Minibinder variants against an ArsR family regulator

The target is an ArsR family DNA-binding transcriptional regulator from Actinomycetes.

Target sequence: MTEVDVEDPSEWAARFALLGDETRLRLLTAMHARPGLGVGELAARAGIGENAASQALRVLRHAGWVSAERDGRVVRYFLRNDAIVHRILHDILGAHHAATPDEPLG

Starting binder sequence: SEAEEIIERYRERMEGVELKPEGDKAKIFEEIGNSYNDAVEQGQSVEGFREDFELFALEQEPYMPNEETADEVFEILGEALEELVEALEAQ

Co-folded model of the target and the binder:
Amino acid sequence: MTEVDVEDPSEWAARFALLGDETRLRLLTAMHARPGLGVGELAARAGIGENAASQALRVLRHAGWVSAERDGRVVRYFLRNDAIVHRILHDILGAHHAATPDEPLG
Amino acid sequence: SEAEEIIERYRERMEGVELKPEGDKAKIFEEIGNSYNDAVEQGQSVEGFREDFELFALEQEPYMPNEETADEVFEILGEALEELVEALEAQ
Repeated sequence: MTEVDVEDPSEWAARFALLGDETRLRLLTAMHARPGLGVGELAARAGIGENAASQALRVLRHAGWVSAERDGRVVRYFLRNDAIVHRILHDILGAHHAATPDEPLG
Repeated sequence: SEAEEIIERYRERMEGVELKPEGDKAKIFEEIGNSYNDAVEQGQSVEGFREDFELFALEQEPYMPNEETADEVFEILGEALEELVEALEAQ
């Protein structure tokens, strides 16, 4: 009996649970579009309060998806260089190649 | 609990501090308490808790009306951090 090696469903469930939150998706999208934003600008882009943004960013940091850098008194947020996070954002949130073939007319 | 007593003591020290209207002292200490409880429940390292606390504290800087108030708030929060770290280590 041959079984196909598949990725663990509980790992995928955890990934989707992180993505199943509109606040976290909005923050991830903002960080993907513009690396190095502070919590104030991230909160504004996500349409939420700064405390809610701070809490969500902490969850994302603990999950290994987000990093923080200190620049004086400013904290800047980045997506970690994790191919899975970037692929999910591209595939789900629509970085999208508009490849329309040119068809010449005779 | 010991952490709740620490937090209340430092919340009282901050009662006379005036933040910008967008700042919320009660929410600052509520979030500190939540962060501590999460650290205990999740078995977070002292280093991880310290990092979370320090980042959260720096995020409050825009709500300080002036540098003198910022210095006072960061001193209060820094002292609270060291006591909470000791409490976490005793877990």

All structures and outcomes here are computed predictions, not measurements.

The first variant changes binder Glu31 to Leu, Asp52 to Ser and Glu59 to Ile. Predicted affinity is far lower, and no reliable bound arrangement emerges. In the starting design, Asp52 forms a salt bridge with target Arg61, Glu59 hydrogen-bonds to target Ser54 and Tyr77, and Glu31 grazes target Gln55. Removing acids from beside an arginine-rich surface is a plausible cause, though the edits cannot be separated. The start remains the current lead.

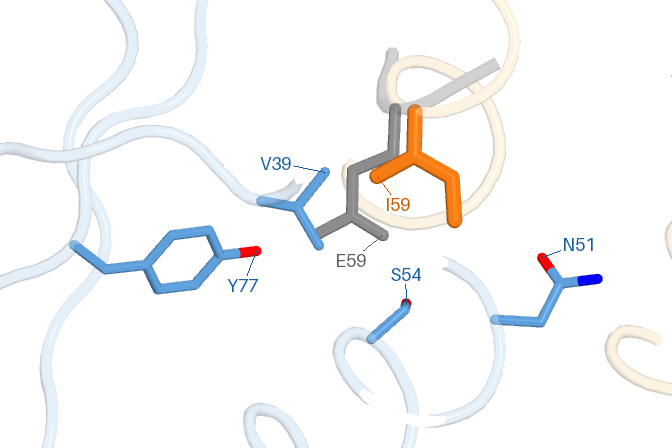
Glu59 to Ile, overlaid on the earlier pose near target Val39, Ser54 and Tyr77, with the old side chain gray, the new one orange and target residues blue. Each close-up shows one of several predicted models, with close polar atoms joined by dashes; the text follows the consensus of the predictions, so the two can differ.

Changing binder Glu61 to Tyr gives higher predicted affinity. Both side chains rest against target Arg73 from helix 3, and binder Glu67 gains a salt bridge to that arginine. An aromatic ring may offer the flat, charged end of arginine a better surface. This variant becomes the current lead.

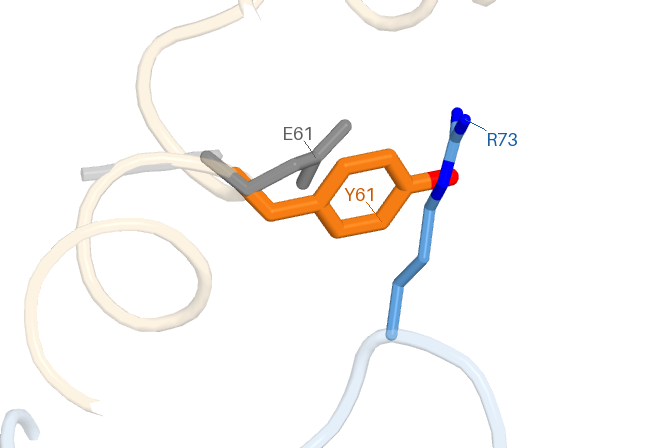
Glu61 to Tyr beside target Arg73.

With Ser35 to Ile in helix 2, the binder is much less likely to bind, by the model. Serine hydrogen-bonds to target Arg58, whereas the isoleucine variant cannot be placed with confidence. A branched hydrocarbon has no way to make that bond and may crowd the arginine. Ser35 stays.

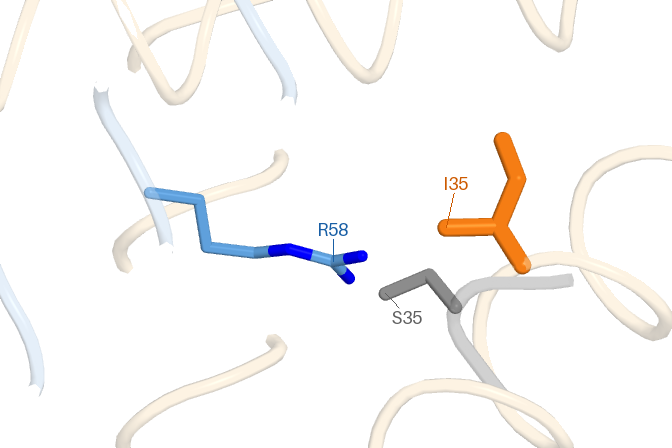
Ser35 to Ile, overlaid on the earlier pose near target Arg58.

Binder Gln44 to Trp, Glu59 to Met and Tyr61 to Leu are together predicted to destabilize the complex severely. In the current lead, loop residue Gln44 brushes target His62, Glu59 bonds to target Ser54 and Tyr77, and Tyr61 lies against target Arg73. Methionine cannot reproduce the carboxylate's hydrogen bonds, which may contribute, but there is no dependable structure to inspect. The edits are dropped.

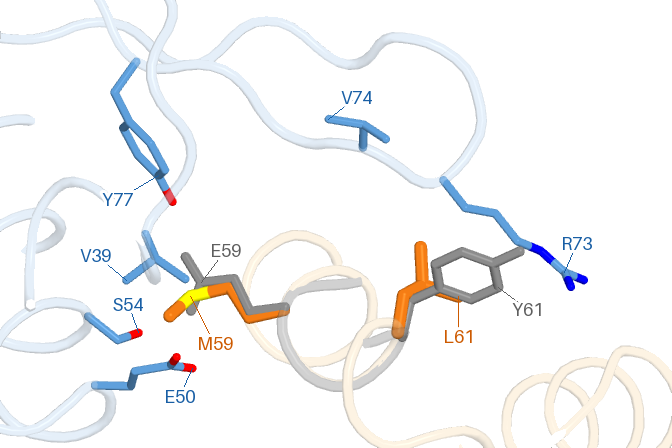
Glu59 to Met and Tyr61 to Leu, overlaid on the earlier pose near target Val39, Ser54, Arg73 and Tyr77.

The next variant carries binder Glu59 to Ile alone. Predicted affinity is far lower, with no trustworthy docking. Isoleucine could in principle keep this helix 3 position's contact with target Val39, but not its bonds to the hydroxyls of target Ser54 and Tyr77. The site appears to need more than hydrophobic contact, and Glu59 is retained.

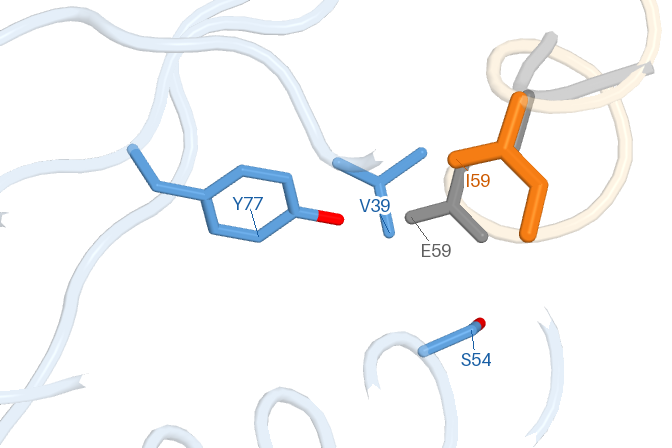
Glu59 to Ile, overlaid on the earlier pose near target Val39, Ser54 and Tyr77.

Binder Phe53 to Tyr, Asp71 to Glu and Phe74 to Glu are jointly predicted to stabilize the complex. Position 53, in helix 3, has no persistent target contact before or after. In helix 4, Asp71's salt bridge and Phe74's packing with target Arg73 both disappear. Meanwhile binder Glu59 settles against target Val75 and Tyr77 but loses its bond to Ser54, and binder Ser35 loses its bond to target Arg58. These contacts do not readily explain the gain. All three edits enter the current lead.

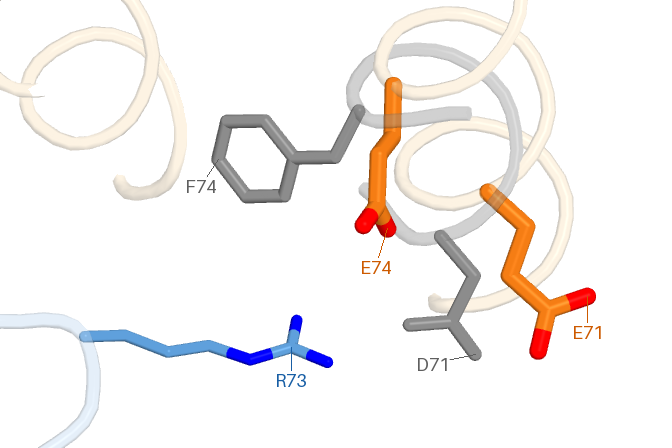
Phe74 to Glu and Asp71 to Glu with target Arg73.

Combining binder Gln42 to Tyr, Asp52 to Asn and Tyr61 to Arg makes predicted affinity far lower and leaves the binding mode uncertain. Gln42 only skims target His62, but Asp52, in helix 3, bonds to it and pairs with target Arg61. Asparagine removes that negative charge, while the binder's new arginine would face target Arg73. Poorer charge matching is a likely factor, and the current lead stands.

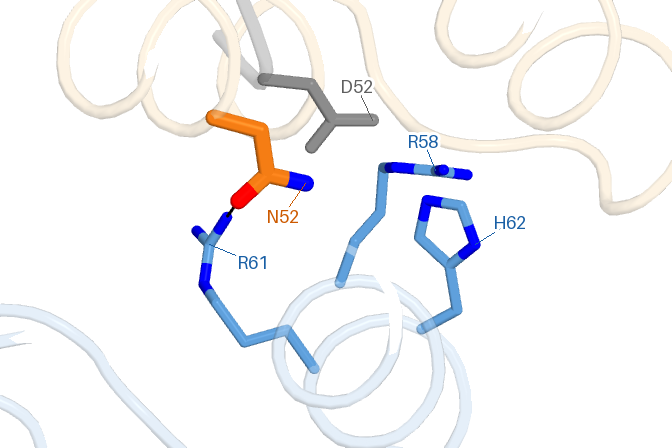
Asp52 to Asn with target Arg58, Arg61 and His62.

A binder with Asn34 to Asp, Phe56 to Asn and Tyr61 to Pro is much less likely to bind, by the model, and finds no convincing placement. Asn34 has only glancing contact with target Gln55 and Arg58, as does Phe56 with target Ser54. Proline removes the ring beside target Arg73 and may distort helix 3, while losing Phe56 could loosen the binder's own packing. None of these edits is kept.

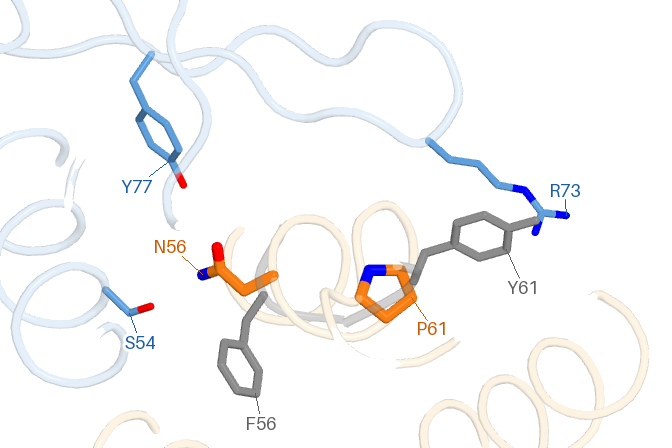
Phe56 to Asn and Tyr61 to Pro, overlaid on the earlier pose near target Ser54, Arg73 and Tyr77.

Binder Glu31 to Tyr, in helix 2, is predicted to stabilize the complex. At this stage the glutamate hydrogen-bonds to target Gln55 and forms a salt bridge with target Arg58. Tyrosine instead lies against target Ser54 and Arg58 and hydrogen-bonds to the arginine, while binder Tyr63 adds packing with target Glu50. A broad ring with a polar tip seems to outweigh the lost charge pair. Tyr31 joins the current lead.

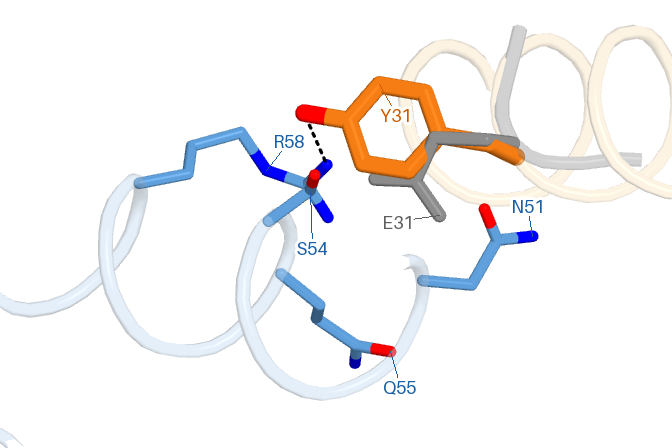
Glu31 to Tyr with target Asn51, Ser54, Gln55 and Arg58.

Binder Gly48 to Glu leaves predicted affinity about the same. Neither residue holds a target contact from this spot in helix 3, suggesting that an extra acid does little without a partner. The edit is not carried forward.

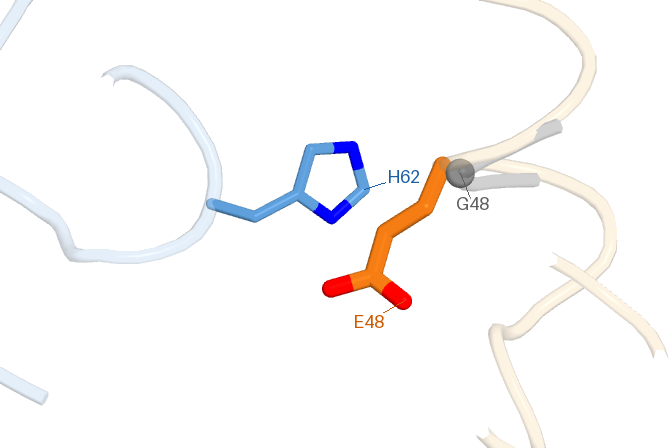
Gly48 to Glu with target His62.

After binder Asn34 to Tyr in helix 2, predicted affinity is essentially unchanged. A faint contact with target Arg58 gives way to packing against target Gln55. Binder Asp38 and Gln44 gain contacts with Arg58, but binder Tyr31 loses its hydrogen bond there, so the changes may cancel. Asn34 stays.

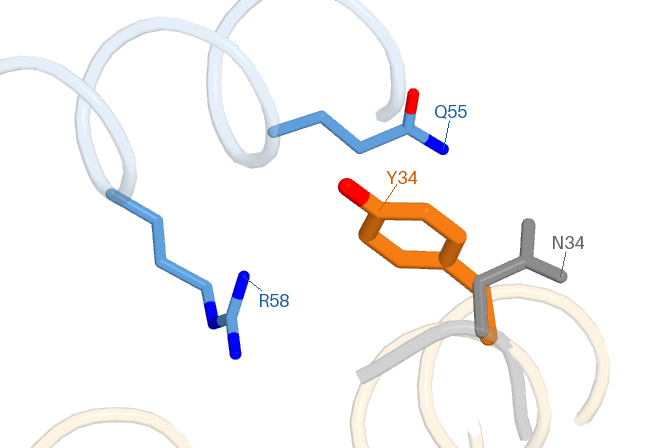
Asn34 to Tyr with target Gln55 and Arg58.

Binder Gln44 to Thr, Asp52 to Leu and Tyr61 to Asp are predicted to destabilize the complex greatly, leaving its geometry unresolved. In the current lead, Gln44 and Asp52 both hydrogen-bond to target His62, Asp52 pairs with target Arg61, and Tyr61 covers target Arg73. Leucine can supply neither polar interaction of the aspartate, though the other edits may share the blame. The variant is set aside.

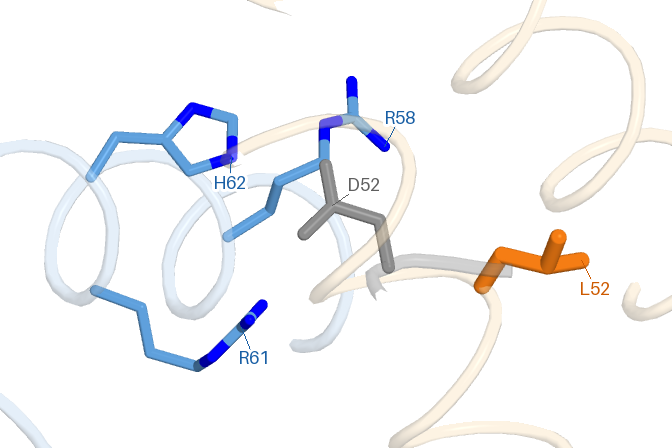
Asp52 to Leu, overlaid on the earlier pose near target Arg58, Arg61 and His62.

For binder Tyr31 to Leu, predicted affinity is far lower. Leucine sits against target Asn51 and Gln55, giving up tyrosine's contacts with target Ser54 and Arg58. Binder Lys27 also loses its backbone hydrogen bond with target Asn51, and binder Glu51 its salt bridge to target Arg61. Since tyrosine and glutamate both engage Arg58, that interaction probably matters more here than hydrophobicity. Tyr31 remains.

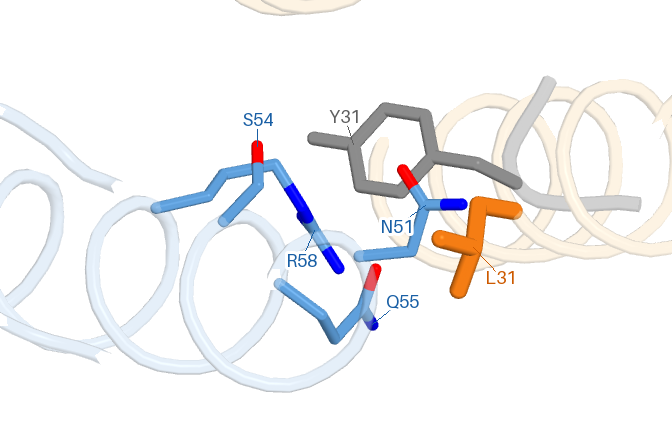
Tyr31 to Leu with target Asn51, Ser54, Gln55 and Arg58.

With Glu51 to His, Leu58 to Phe and Tyr63 to His, all in helix 3, the binder is less likely to bind, by the model. Phenylalanine keeps leucine's contacts with target Arg70, Arg73 and Val75 and adds Val74. However, binder His51 lacks the salt bridge to target Arg61, binder His63 keeps only the hydrogen bond to target Glu50, and binder Glu67 lets go of target Arg73. The lost charge pairs may outweigh the added packing. The current lead is unchanged.

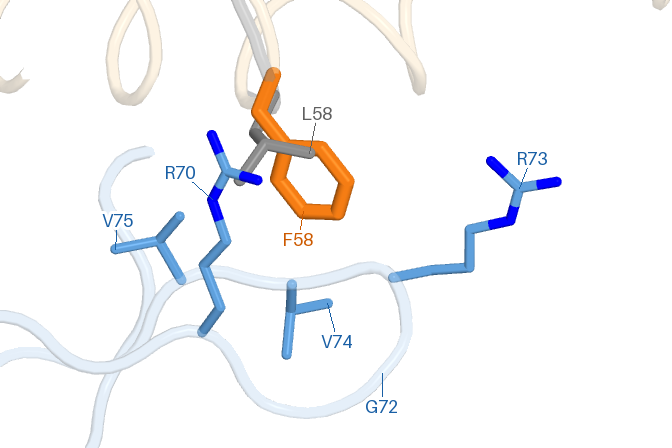
Leu58 to Phe with target Arg70, Arg73, Val74 and Val75.

Binder Leu55 to Phe, Tyr61 to Leu and Ala70 to Val together leave predicted affinity about level. From helix 3, Phe55 retains contact with target Arg61, Ala68, Arg70 and Val75 and also reaches Glu69. Binder Leu61 still rests against target Arg73, which position 70 grazes either way, while binder Leu58 loses touch with it. This patch seems to accept different nonpolar shapes, although opposing effects could be hidden. The edits are not adopted.

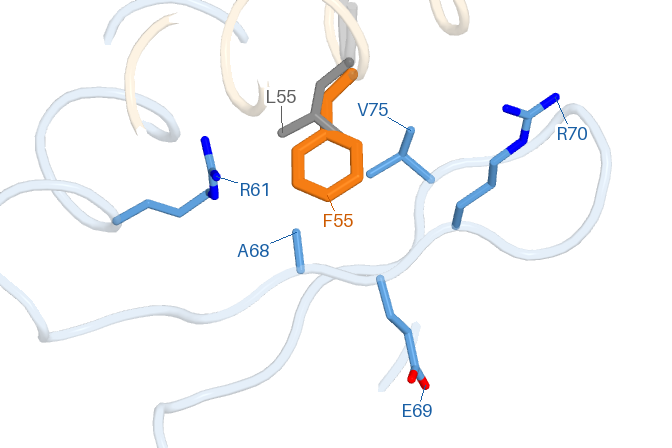
Leu55 to Phe with target Arg61, Ala68, Glu69, Arg70 and Val75.

Changing binder Glu74 to Ala makes little difference to predicted affinity. In the current lead, Glu74 now forms a salt bridge with target Arg73. Alanine loses it, but binder Tyr61 gains a hydrogen bond to that arginine and binder Glu67 remains paired with it, so the bridge may be redundant. Glu74 stays.

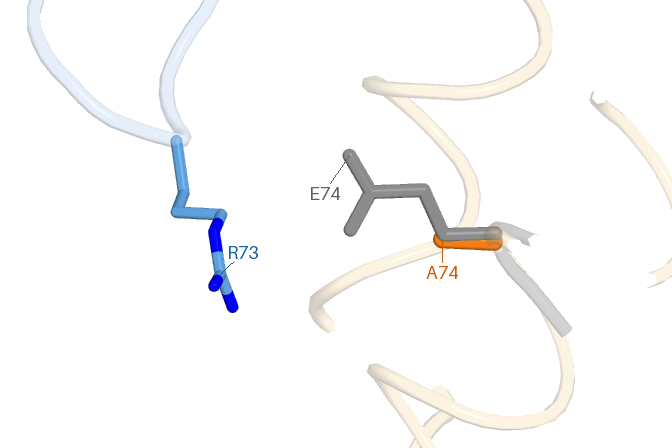
Glu74 to Ala with target Arg73.

Binder Ser35 to Asp is predicted neither to stabilize nor to destabilize the complex appreciably. Serine now only brushes target Arg58, whereas aspartate packs against it and forms a salt bridge. The bridge from binder Glu51 to target Arg61 disappears, perhaps offsetting the gain. Ser35 is kept.

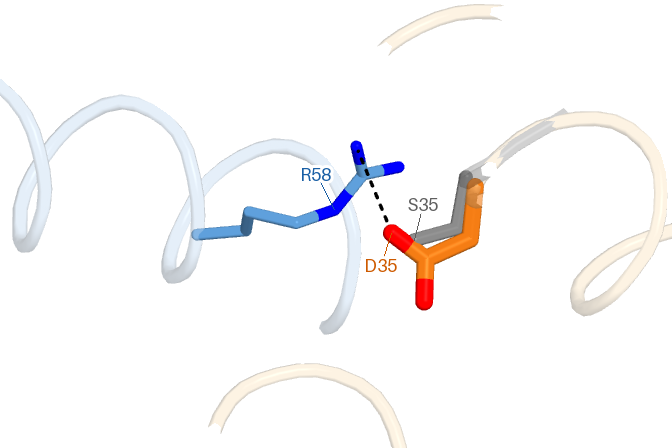
Ser35 to Asp with target Arg58.

Binder Glu59 to Val gives far lower predicted affinity. Valine still touches target Val39 but loses the packing with target Val75 and Tyr77 and the hydrogen bond to Tyr77. Like isoleucine, it probably lacks the reach and polar end this site favors. The current lead stands.

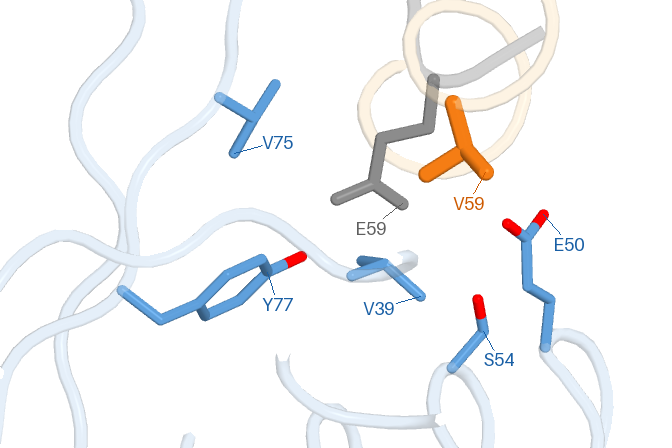
Glu59 to Val with target Val39, Ser54, Val75 and Tyr77.

A binder carrying Glu30 to Lys, Glu51 to Lys and Glu59 to Asp is far less likely to bind, by the model. Asp59 touches target Val39 and bonds to target Ser54 and Tyr77, but lacks glutamate's packing with Val75 and Tyr77. Neither lysine holds a target contact, and the salt bridge to target Arg61 is lost, along with binder Lys27's backbone bond to target Asn51. The shorter acid, the charge reversals or both could be responsible. The edits are dropped.

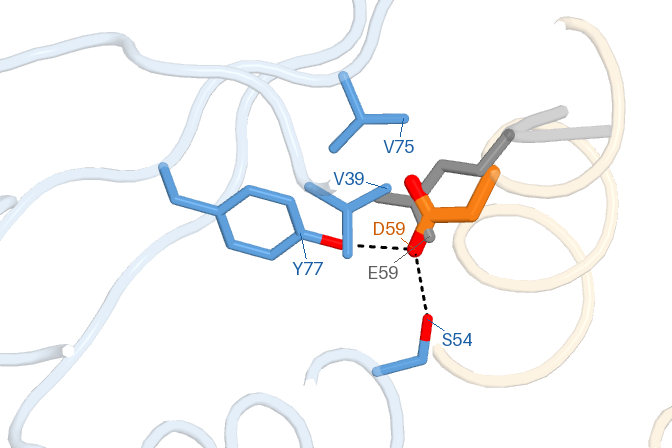
Glu59 to Asp with target Val39, Ser54, Val75 and Tyr77.

The best design overall carries Glu31 to Tyr, Phe53 to Tyr, Glu61 to Tyr, Asp71 to Glu and Phe74 to Glu. Its predicted affinity is far higher than the start's, and its interface is modelled with confidence.

Final binder sequence: SEAEEIIERYRERMEGVELKPEGDKAKIFEYIGNSYNDAVEQGQSVEGFREDYELFALEQYPYMPNEETAEEVEEILGEALEELVEALEAQ

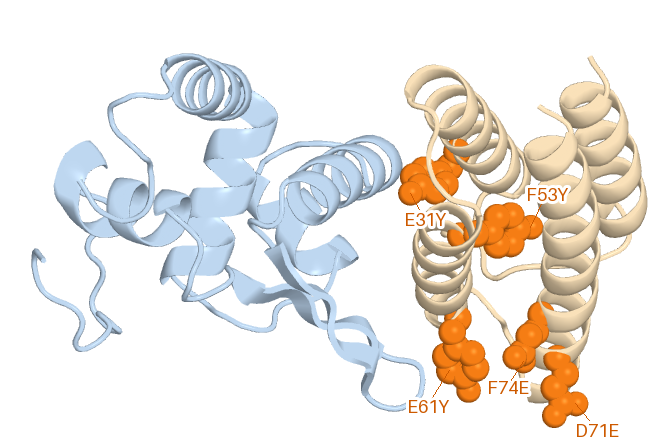
The whole final complex, with the target pale blue, the binder pale orange and side chains that differ from the start as orange spheres.

The predictions favor a binder that meets this target's arginines with well-placed acids and tyrosines. Helix 3 carries most of the interface: binder Glu51 and Asp52 pair with target Arg61, and binder Glu54 with target Arg70. Nonpolar side chains at binder positions 55 and 58 cover the patch around target Val75, and binder Tyr63 meets target Glu50. Binder position 59 favors glutamate, which both packs against and bonds to target Tyr77. Target Arg58 is served by binder Tyr31 and Asp38, and target Arg73 by binder Tyr61 and the acids of helix 4.

The clearest things to avoid, by the model, are branched hydrocarbon side chains at binder positions 31, 35 and 59. Replacing Glu51 or Asp52, or putting proline or a charge at position 61, also looks unfavorable, though that evidence comes mostly from combined edits. Extra contacts or negative charge alone do not assure higher predicted affinity.